Designing a nanobody against a HigB family toxin

A phenylalanine in a loop, flanked by a glycine and a proline, was the landmark of this binding site. Around it lay helices rich in acidic residues and a strand bearing several aromatic rings. The target was a HigB family toxin from a type II toxin-antitoxin system of Cyanobacteriota, and the binder was a nanobody (VHH).

Target sequence: MHLITRPRLLEDAEGFPKDIQKEVRAWCSVVKKAEWQCLDDIRSTYSRSVDKVGNFLVFNIKTCRLIVGFNYESQTLYYKYFLTHDEYDQEEWKNDPYFKKVEKE

Starting nanobody: QVQLVESGGGLVQPGGSLRLSCAASGFTSSNYLMIWVRQAPGKGPEWIAYITSRGTIERDDSTKGRFTISRDNAKNTLYLQMTSLKPEDTALYYCARRELSGRIRKYRGPGTQVTVSS

This is the structural model for those sequences.
């Protein structure tokens, strides 16, 4: 799948511990090779470390959360947020208009 | 206007100590995750440490015995105390405020140069 954008995610990850940066790079490599068609496909790789919350997919990256939009038809993930657990628990990311967008056709 | 200004860099001999400061203006720094990063010539950015709005500290393992992040909320200022400095610590050191979207480059200071040389 395509990630929009990988450079932006990697730049943002520079503000995090090196083990988290390594996990982000590993995640990017998995996404690049993946052809996921649904959440169950993603869970075959990430099991309980991924969930759908509203219109977002939320991946656990150690203690952090990687939040992406998705479109399976175009095979694209849209990087939205990379958060500490404290930031995730504040739920300000749920104010994103995409979070409540009605899933379409 | 959000500004970050680093100071306290300079030329120091191996084994020396420096305290870097990052003065924040235009926002309350204690409400944000604040970060120290360094960049040596010809290398990519290297994360050093952060302190969260709740006061949780994370430090890079390679420097955590020598470098300590702290802040003074009354002065709206972030610090990096460096001890036992080595030539490999030579770099531009800068602080950054983390955005909710995760971008550190949007709100960073110009940096302060640290040079460790005999």
């Amino acid at each position: 799948m395509h990630l929009i954008t990988r450079p932006r995610l990697l730049e943002d990850a520079e503000g995090f511990p090196k083990d988290i940066q390594k996990e982000v790079r590993a995640w990017c490599s998995v996404v690049k090779k993946a052809e996921w068609q649904c959440l169950d496909d993603i869970r075959s790789t990430y099991s309980r470390s991924v969930d759908k919350v509203g219109n977002f997919l939320v991946f656990n990256i150690k203690t952090c959360r990687l939040i992406v939009g998705f479109n399976y038809e175009s095979q694209t993930l849209y990087y939205k947020y990379f958060l500490t657990h404290d930031e995730y628990d504040q739920e300000e990311w749920k104010n994103d208009p995409y979070f409540k967008k009605v899933e379409k056709e | 206007q959000v500004q970050l200004v680093e100071s306290g860099g300079g030329l120091v001999q191996p084994g020396g100590s420096l305290r870097l400061s990052c003065a924040a203006s235009g926002f309350t720094s204690s409400n944000y995750l604040m970060i120290w990063v360094r960049q040596a010539p010809g290398k990519g950015p290297e994360w050093i440490a952060y302190i969260t709005s709740r006061g949780t500290i994370e430090r890079d393992d390679s420097t955590k015995g020598r470098f300590t992040i702290s802040r003074d909320n009354a002065k709206n200022t972030l610090y990096l105390q460096m001890t036992s400095l080595k030539p490999e610590d030579t770099a531009l050191y800068y602080c950054a405020r983390r955005e909710l979207s995760g971008r550190i480059r949007k709100y960073r200071g110009p940096g302060t140069q640290v040079t460790v040389s005999s």

Every structure and every effect on binding described here was computed, and none was measured. Numbering ran sequentially along each chain, without an antibody scheme.

At the start, the nanobody's framework residue Trp47 lay against target Gly15, Phe16 and Pro17, while its Glu46 and Asp60 formed salt bridges with target Lys18. CDR2 touched the same loop and target Asp86, and CDR3 reached both the strand and the helix around target Glu11. Each mutant was made from the best design so far, called the parent sequence, and compared with it.

1. Glu58Tyr + Lys106Tyr was predicted to be deleterious. In the parent sequence, Glu58 of CDR2 only grazed target Pro17, and Lys106 of CDR3 had no lasting contact. The mutant traded both charges for aromatic rings and could not be placed reliably on the target. The sparse original contacts did not explain the decline.

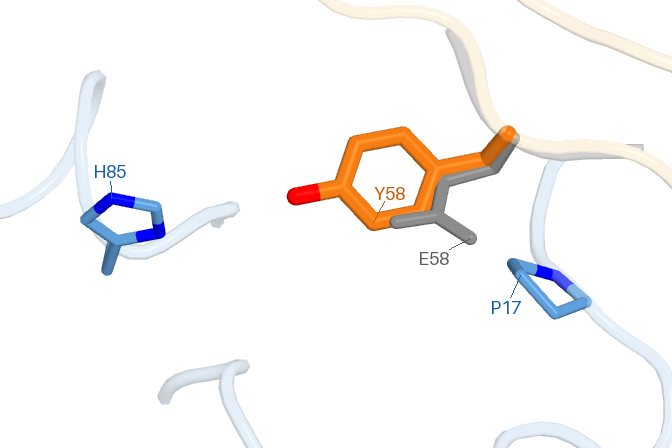
Glu58Tyr is overlaid on the parent's pose near target Pro17 and His85, with the old side chain gray, the new one orange and target residues blue. The close-ups each come from a single predicted structure, whose polar contacts are dashed; the text goes by what most predictions agree on, which may be fewer bonds.

2. Arg98Asn + Arg103Gln scored far below the parent sequence. In CDR3, Arg98 had rested on target Phe16, hydrogen-bonded to the backbone of Phe82 and formed a salt bridge with Glu87. Binder Arg103 had made a backbone hydrogen bond to target Asp12, close to the like charge of target Arg8. No dependable binding mode emerged. A short, neutral asparagine probably could not replace Arg98, although the two mutations were not separated.

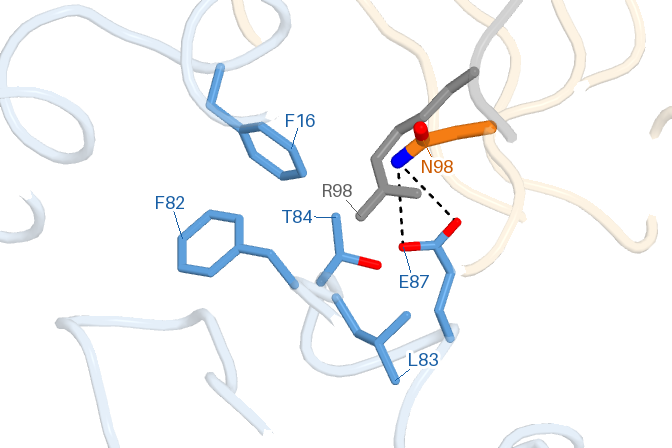
Arg98Asn is shown with target Phe16, Phe82, Leu83, Thr84 and Glu87.

3. The pair Glu58Tyr + Lys106Glu was predicted to be harmful. This time the charge at binder position 106 was reversed, and the placement was again uncertain. The tyrosine at 58, replacing a residue at the edge of target Pro17, was shared with the first mutant. That made it a suspect, but both mutants had also lost Lys106.

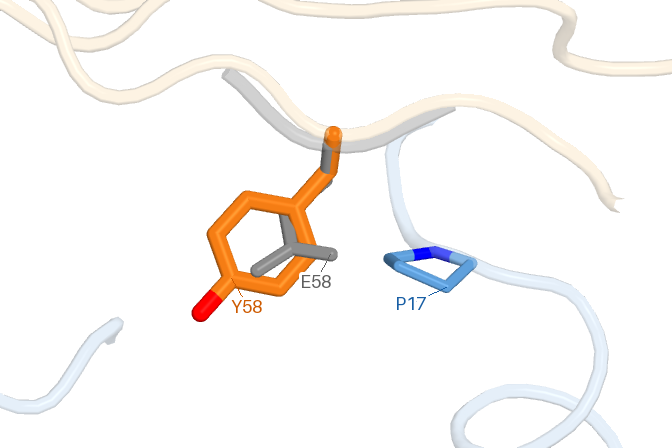
Glu58Tyr is superimposed on the parent's pose beside target Pro17.

4. Arg98Ser + Ser101Met scored below the parent sequence. Ser101 in CDR3 had made a backbone hydrogen bond to target Tyr79, and the mutant's contacts were too uncertain to read. Serine at 98 lacked the length and charge for a salt bridge with target Glu87, a plausible cause, though the bulkier methionine may have contributed.

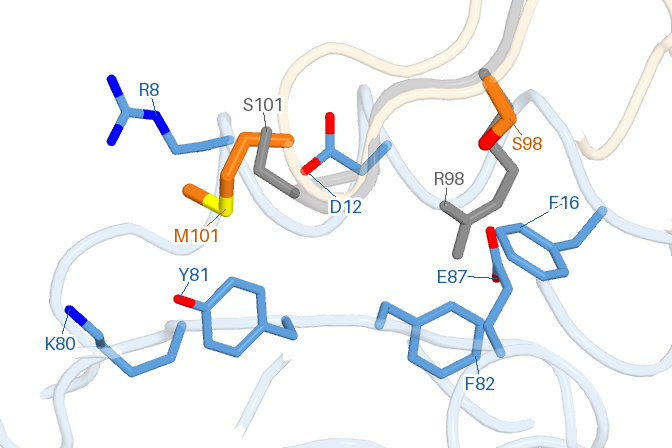
Arg98Ser + Ser101Met is shown with target residues including Asp12, Phe16, Tyr81, Phe82 and Glu87.

5. Arg105Lys was predicted to be neutral. The CDR3 arginine had lain against target Glu11 and formed a salt bridge with it, whereas the lysine kept the charge but found no stable partner. That salt bridge therefore seemed to add little in this background. The mutation was not kept.

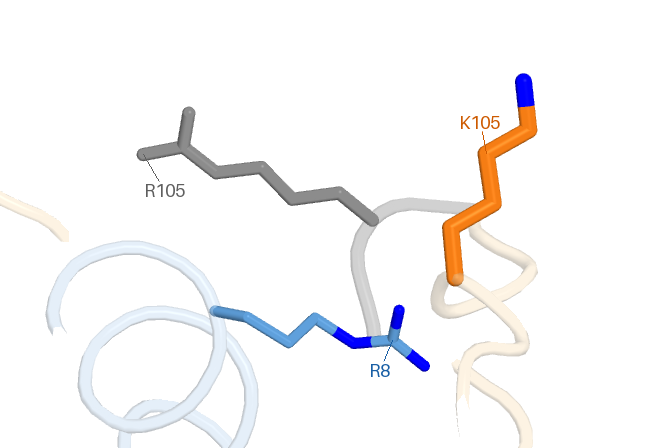
Arg105Lys is shown near target Arg8, with the parent laid onto the mutant's pose.

6. With Leu100Asn, the mutant scored about level with the parent sequence. The CDR3 leucine had packed against target Tyr81, and the asparagine instead hydrogen-bonded to target Glu92. A polar contact apparently made up for a nonpolar one. With nothing gained, Leu100 stayed.

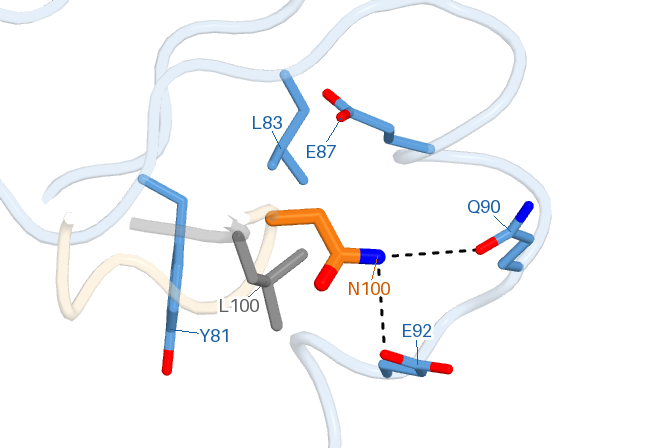
Leu100Asn is shown among target Tyr81, Leu83, Glu87, Gln90 and Glu92.

7. Tyr50Gln + Arg103Asn was predicted to be deleterious. Tyr50 in CDR2 had lain against target Phe16 and Pro17, both natural partners for an aromatic ring, while Arg103 had bonded through the backbone to target Asp12. The mutant had no trustworthy modelled position. Loss of the ring was a reasonable explanation, but the mutation at 103 could not be excluded.

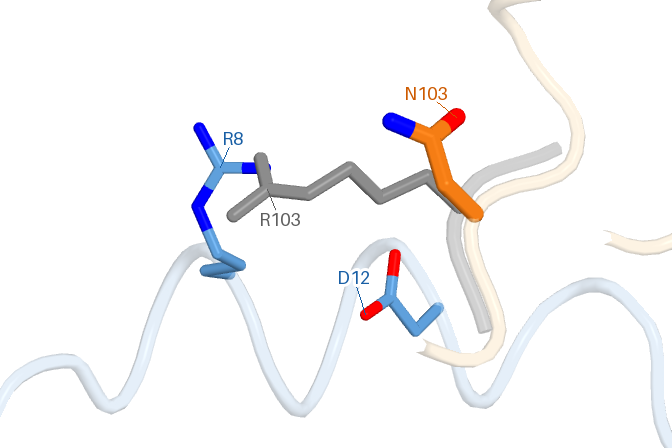
Arg103Asn is shown beside target Arg8 and Asp12.

8. On its own, Tyr50Pro scored below the parent sequence. Proline removed the aromatic surface that had met target Phe16 and Pro17, and the complex became uncertain. This fitted a role for the ring, although proline also restricts the backbone and might have distorted the start of CDR2.

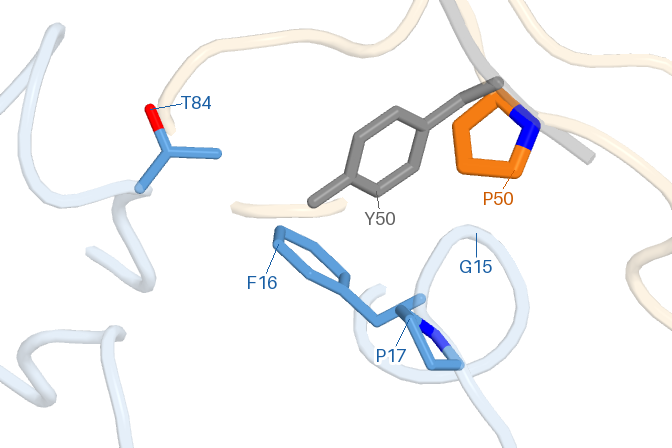
Tyr50Pro is overlaid on the parent's pose with target Gly15, Phe16, Pro17 and Thr84.

9. Arg98Lys + Arg103Lys was predicted to be beneficial. Lys98 preserved the contacts with target Phe16, the Phe82 backbone and Glu87, and now also packed against that glutamate. Lys103 had no persistent contact, giving up both the bond to target Asp12 and the closeness to target Arg8. Elsewhere, binder Ile104 lost its packing with target Glu14 and Gly15, as did binder Arg105 with target Glu11. A closer fit at 98 or less repulsion at 103 may have outweighed these losses. Both mutations entered the parent sequence.

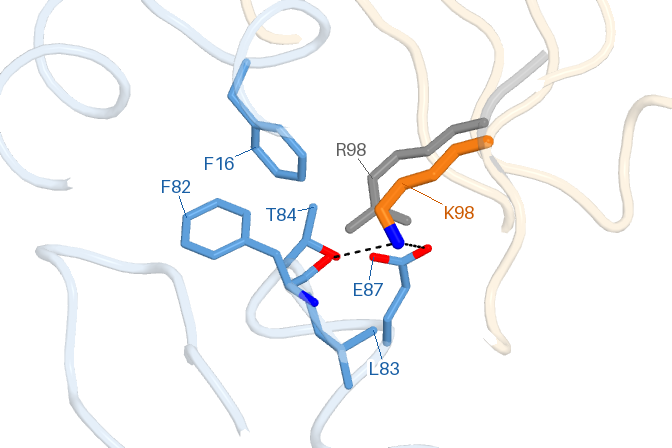
Arg98Lys is shown with target Phe16, Phe82, Leu83, Thr84 and Glu87.

10. Arg54Tyr + Lys98His scored far below the new parent sequence. Arg54 in CDR2 had formed a salt bridge with target Asp86, and Lys98 with neighbouring Glu87. Tyrosine is uncharged and histidine mostly so, which probably left both acids without their partners. No reliable complex was obtained, and the cost could not be divided between the mutations.

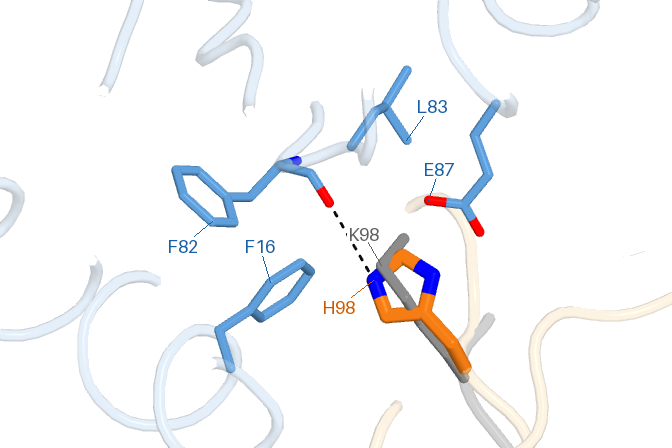
Lys98His is shown with target Phe16, Phe82, Leu83 and Glu87.

11. Lys103Tyr was predicted to be helpful. Where the lysine had made no lasting contact, the tyrosine lay against target Arg8 and hydrogen-bonded to it. An aromatic ring can accommodate arginine's flat, charged end without repulsion, which may explain the gain. Binder Arg105 also settled against target Glu11 and formed salt bridges with Glu11 and Glu14. Tyr103 was carried forward.

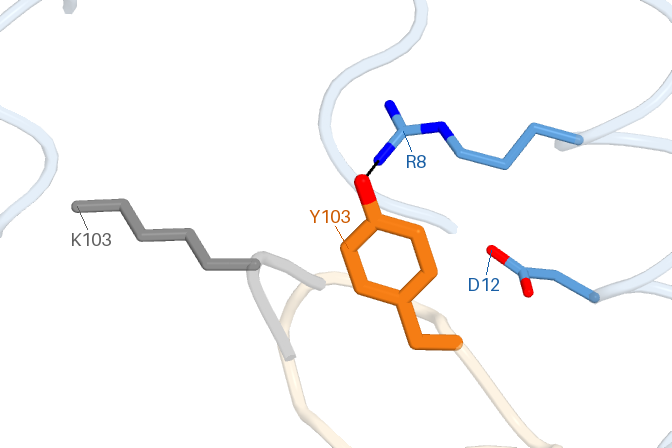
Lys103Tyr is shown with target Arg8 and Asp12, the parent being laid onto the mutant's pose.

12. The single mutation Lys98Tyr was predicted to be strongly deleterious. The lysine had combined a carbon chain against target Phe16 with a charged amine suited to the Phe82 backbone and Glu87. With tyrosine there, the nanobody found no convincing placement. Taken with the asparagine, serine and histidine mutants, this suggested that position 98 needed a long, flexible, positive side chain.

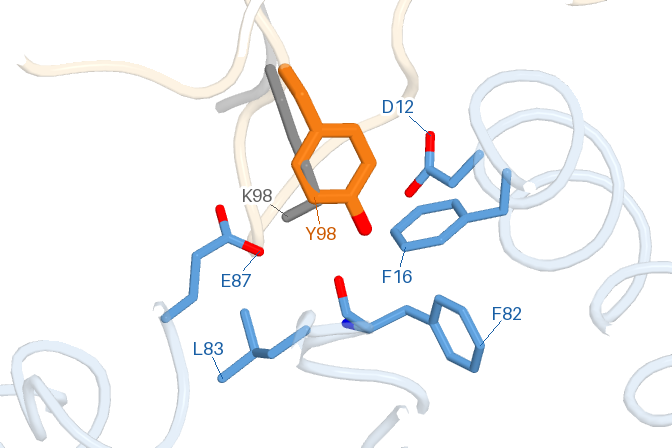
Lys98Tyr is overlaid on the parent's pose among target Asp12, Phe16, Phe82, Leu83 and Glu87.

13. Glu58Phe scored far below the parent sequence. The glutamate had only brushed target Pro17, yet the mutant's binding mode was unresolved, so the contacts did not account for the size of the drop. An aromatic residue at 58 was now shown to be unfavourable in the predictions even with Lys106 intact.

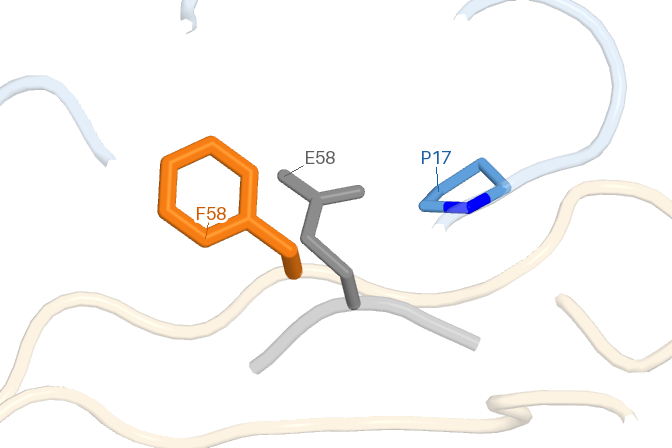
Glu58Phe is shown next to target Pro17.

14. Together, Lys98His + Arg105Asn were predicted to be very harmful. They removed the binder charges that had paired with target Glu87 on one side and Glu11 and Glu14 on the other, and no new contacts could be assigned with confidence. Earlier mutants pointed to position 98, but losing Arg105 may have added to the damage.

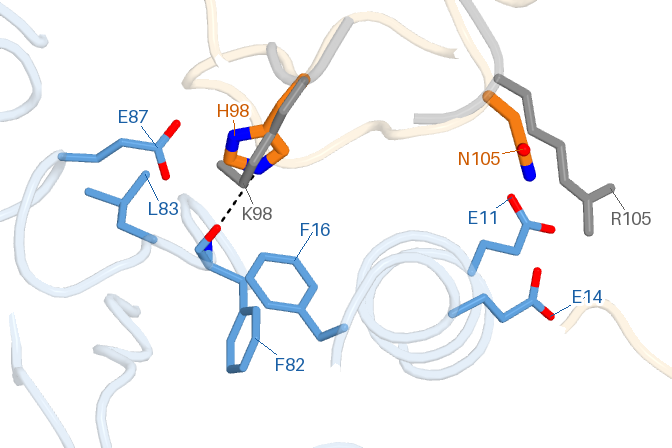
Lys98His + Arg105Asn is shown with target Glu11, Glu14, Phe16, Phe82, Leu83 and Glu87.

15. Ser53Phe + Arg54Leu scored above the parent sequence. In CDR2, Ser53 had hydrogen-bonded to target Gln90, whereas Phe53 spread across Asp86, Glu87 and Gln90. Leu54 still touched target Asp86, without the salt bridge. Binder Tyr50 shifted from target Phe16 and Pro17 to Thr84, while binder Thr52 and Ile104 gained packing with target Asp86 and Asp12, respectively. Even polar helices offer carbon surface, and covering it apparently outweighed the lost polar bonds. Neither mutation was tested alone, and both were kept.

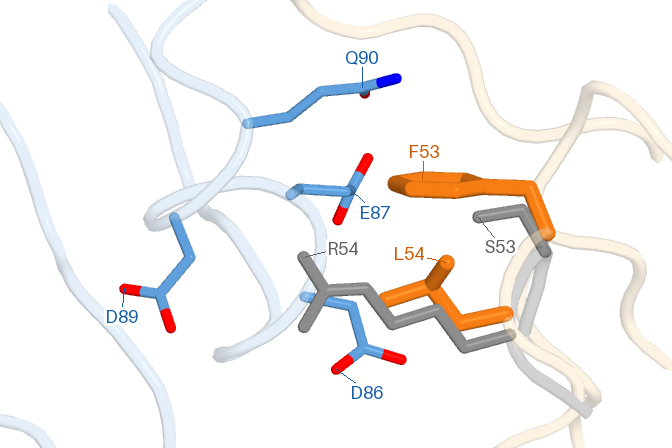
Ser53Phe + Arg54Leu is shown with target Asp86, Glu87, Asp89 and Gln90.

16. Tyr32Pro was predicted to be beneficial. Neither residue at this CDR1 position made steady contact with the target, so the effect was presumably indirect, perhaps through a stiffer loop. Binder Leu33 and Tyr50 gained packing with target Phe16, and binder Thr52 with target Thr84. Packing was lost between binder Pro45 and target Glu14, and between binder Lys98 and target Glu87. Pro32 was retained.

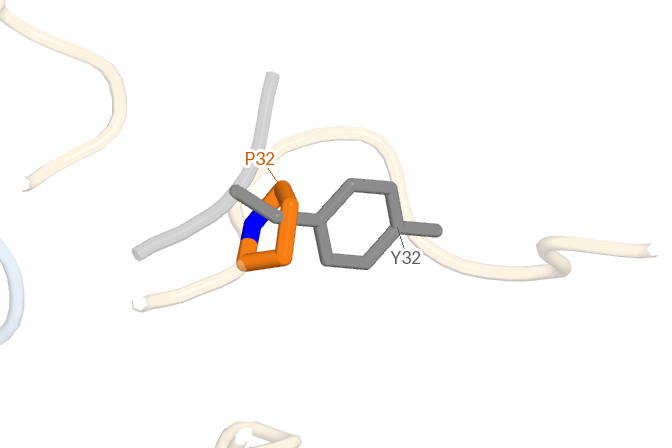
Tyr32Pro is shown with no target residue close enough to be drawn.

The best design overall was Tyr32Pro + Ser53Phe + Arg54Leu + Arg98Lys + Arg103Tyr. It scored far above the starting nanobody, and its interface was predicted with confidence.

Final nanobody: QVQLVESGGGLVQPGGSLRLSCAASGFTSSNPLMIWVRQAPGKGPEWIAYITFLGTIERDDSTKGRFTISRDNAKNTLYLQMTSLKPEDTALYYCARKELSGYIRKYRGPGTQVTVSS

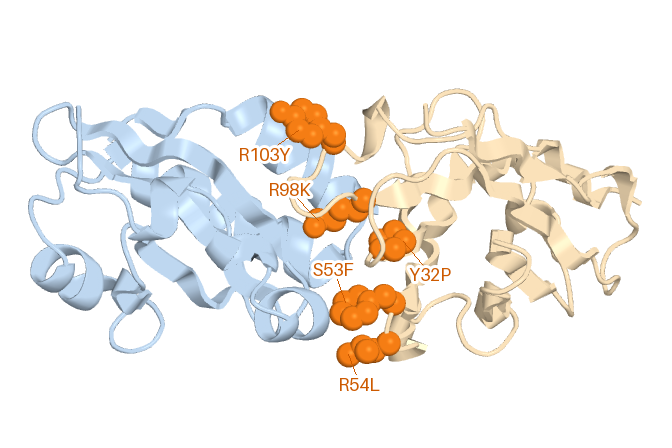
The whole final complex is shown with the target pale blue, the binder pale orange and the side chains that differ from the start as orange spheres.

For this target, the predictions most clearly favored a long, positive side chain at binder position 98, lysine in the best design, able to touch target Phe16 while reaching the Phe82 backbone and Glu87. Binder Leu33, Ile35, Trp47 and Tyr50 surrounded the Phe16 loop with nonpolar and aromatic surface, and Glu46 and Asp60 paired with target Lys18. Of these supporting residues, only Tyr50 was tested.

At the edges, the predictions favored tyrosine at 103 against target Arg8, the hydrophobic pair Phe53 and Leu54 over the helix bearing target Asp86, and proline at 32 just outside the interface. Positions 100 and 105 appeared more forgiving, tolerating asparagine and lysine, respectively. The changes to avoid were short, neutral or ring-shaped side chains at 98, replacement of Tyr50 by proline or possibly glutamine, and an aromatic residue in place of Glu58.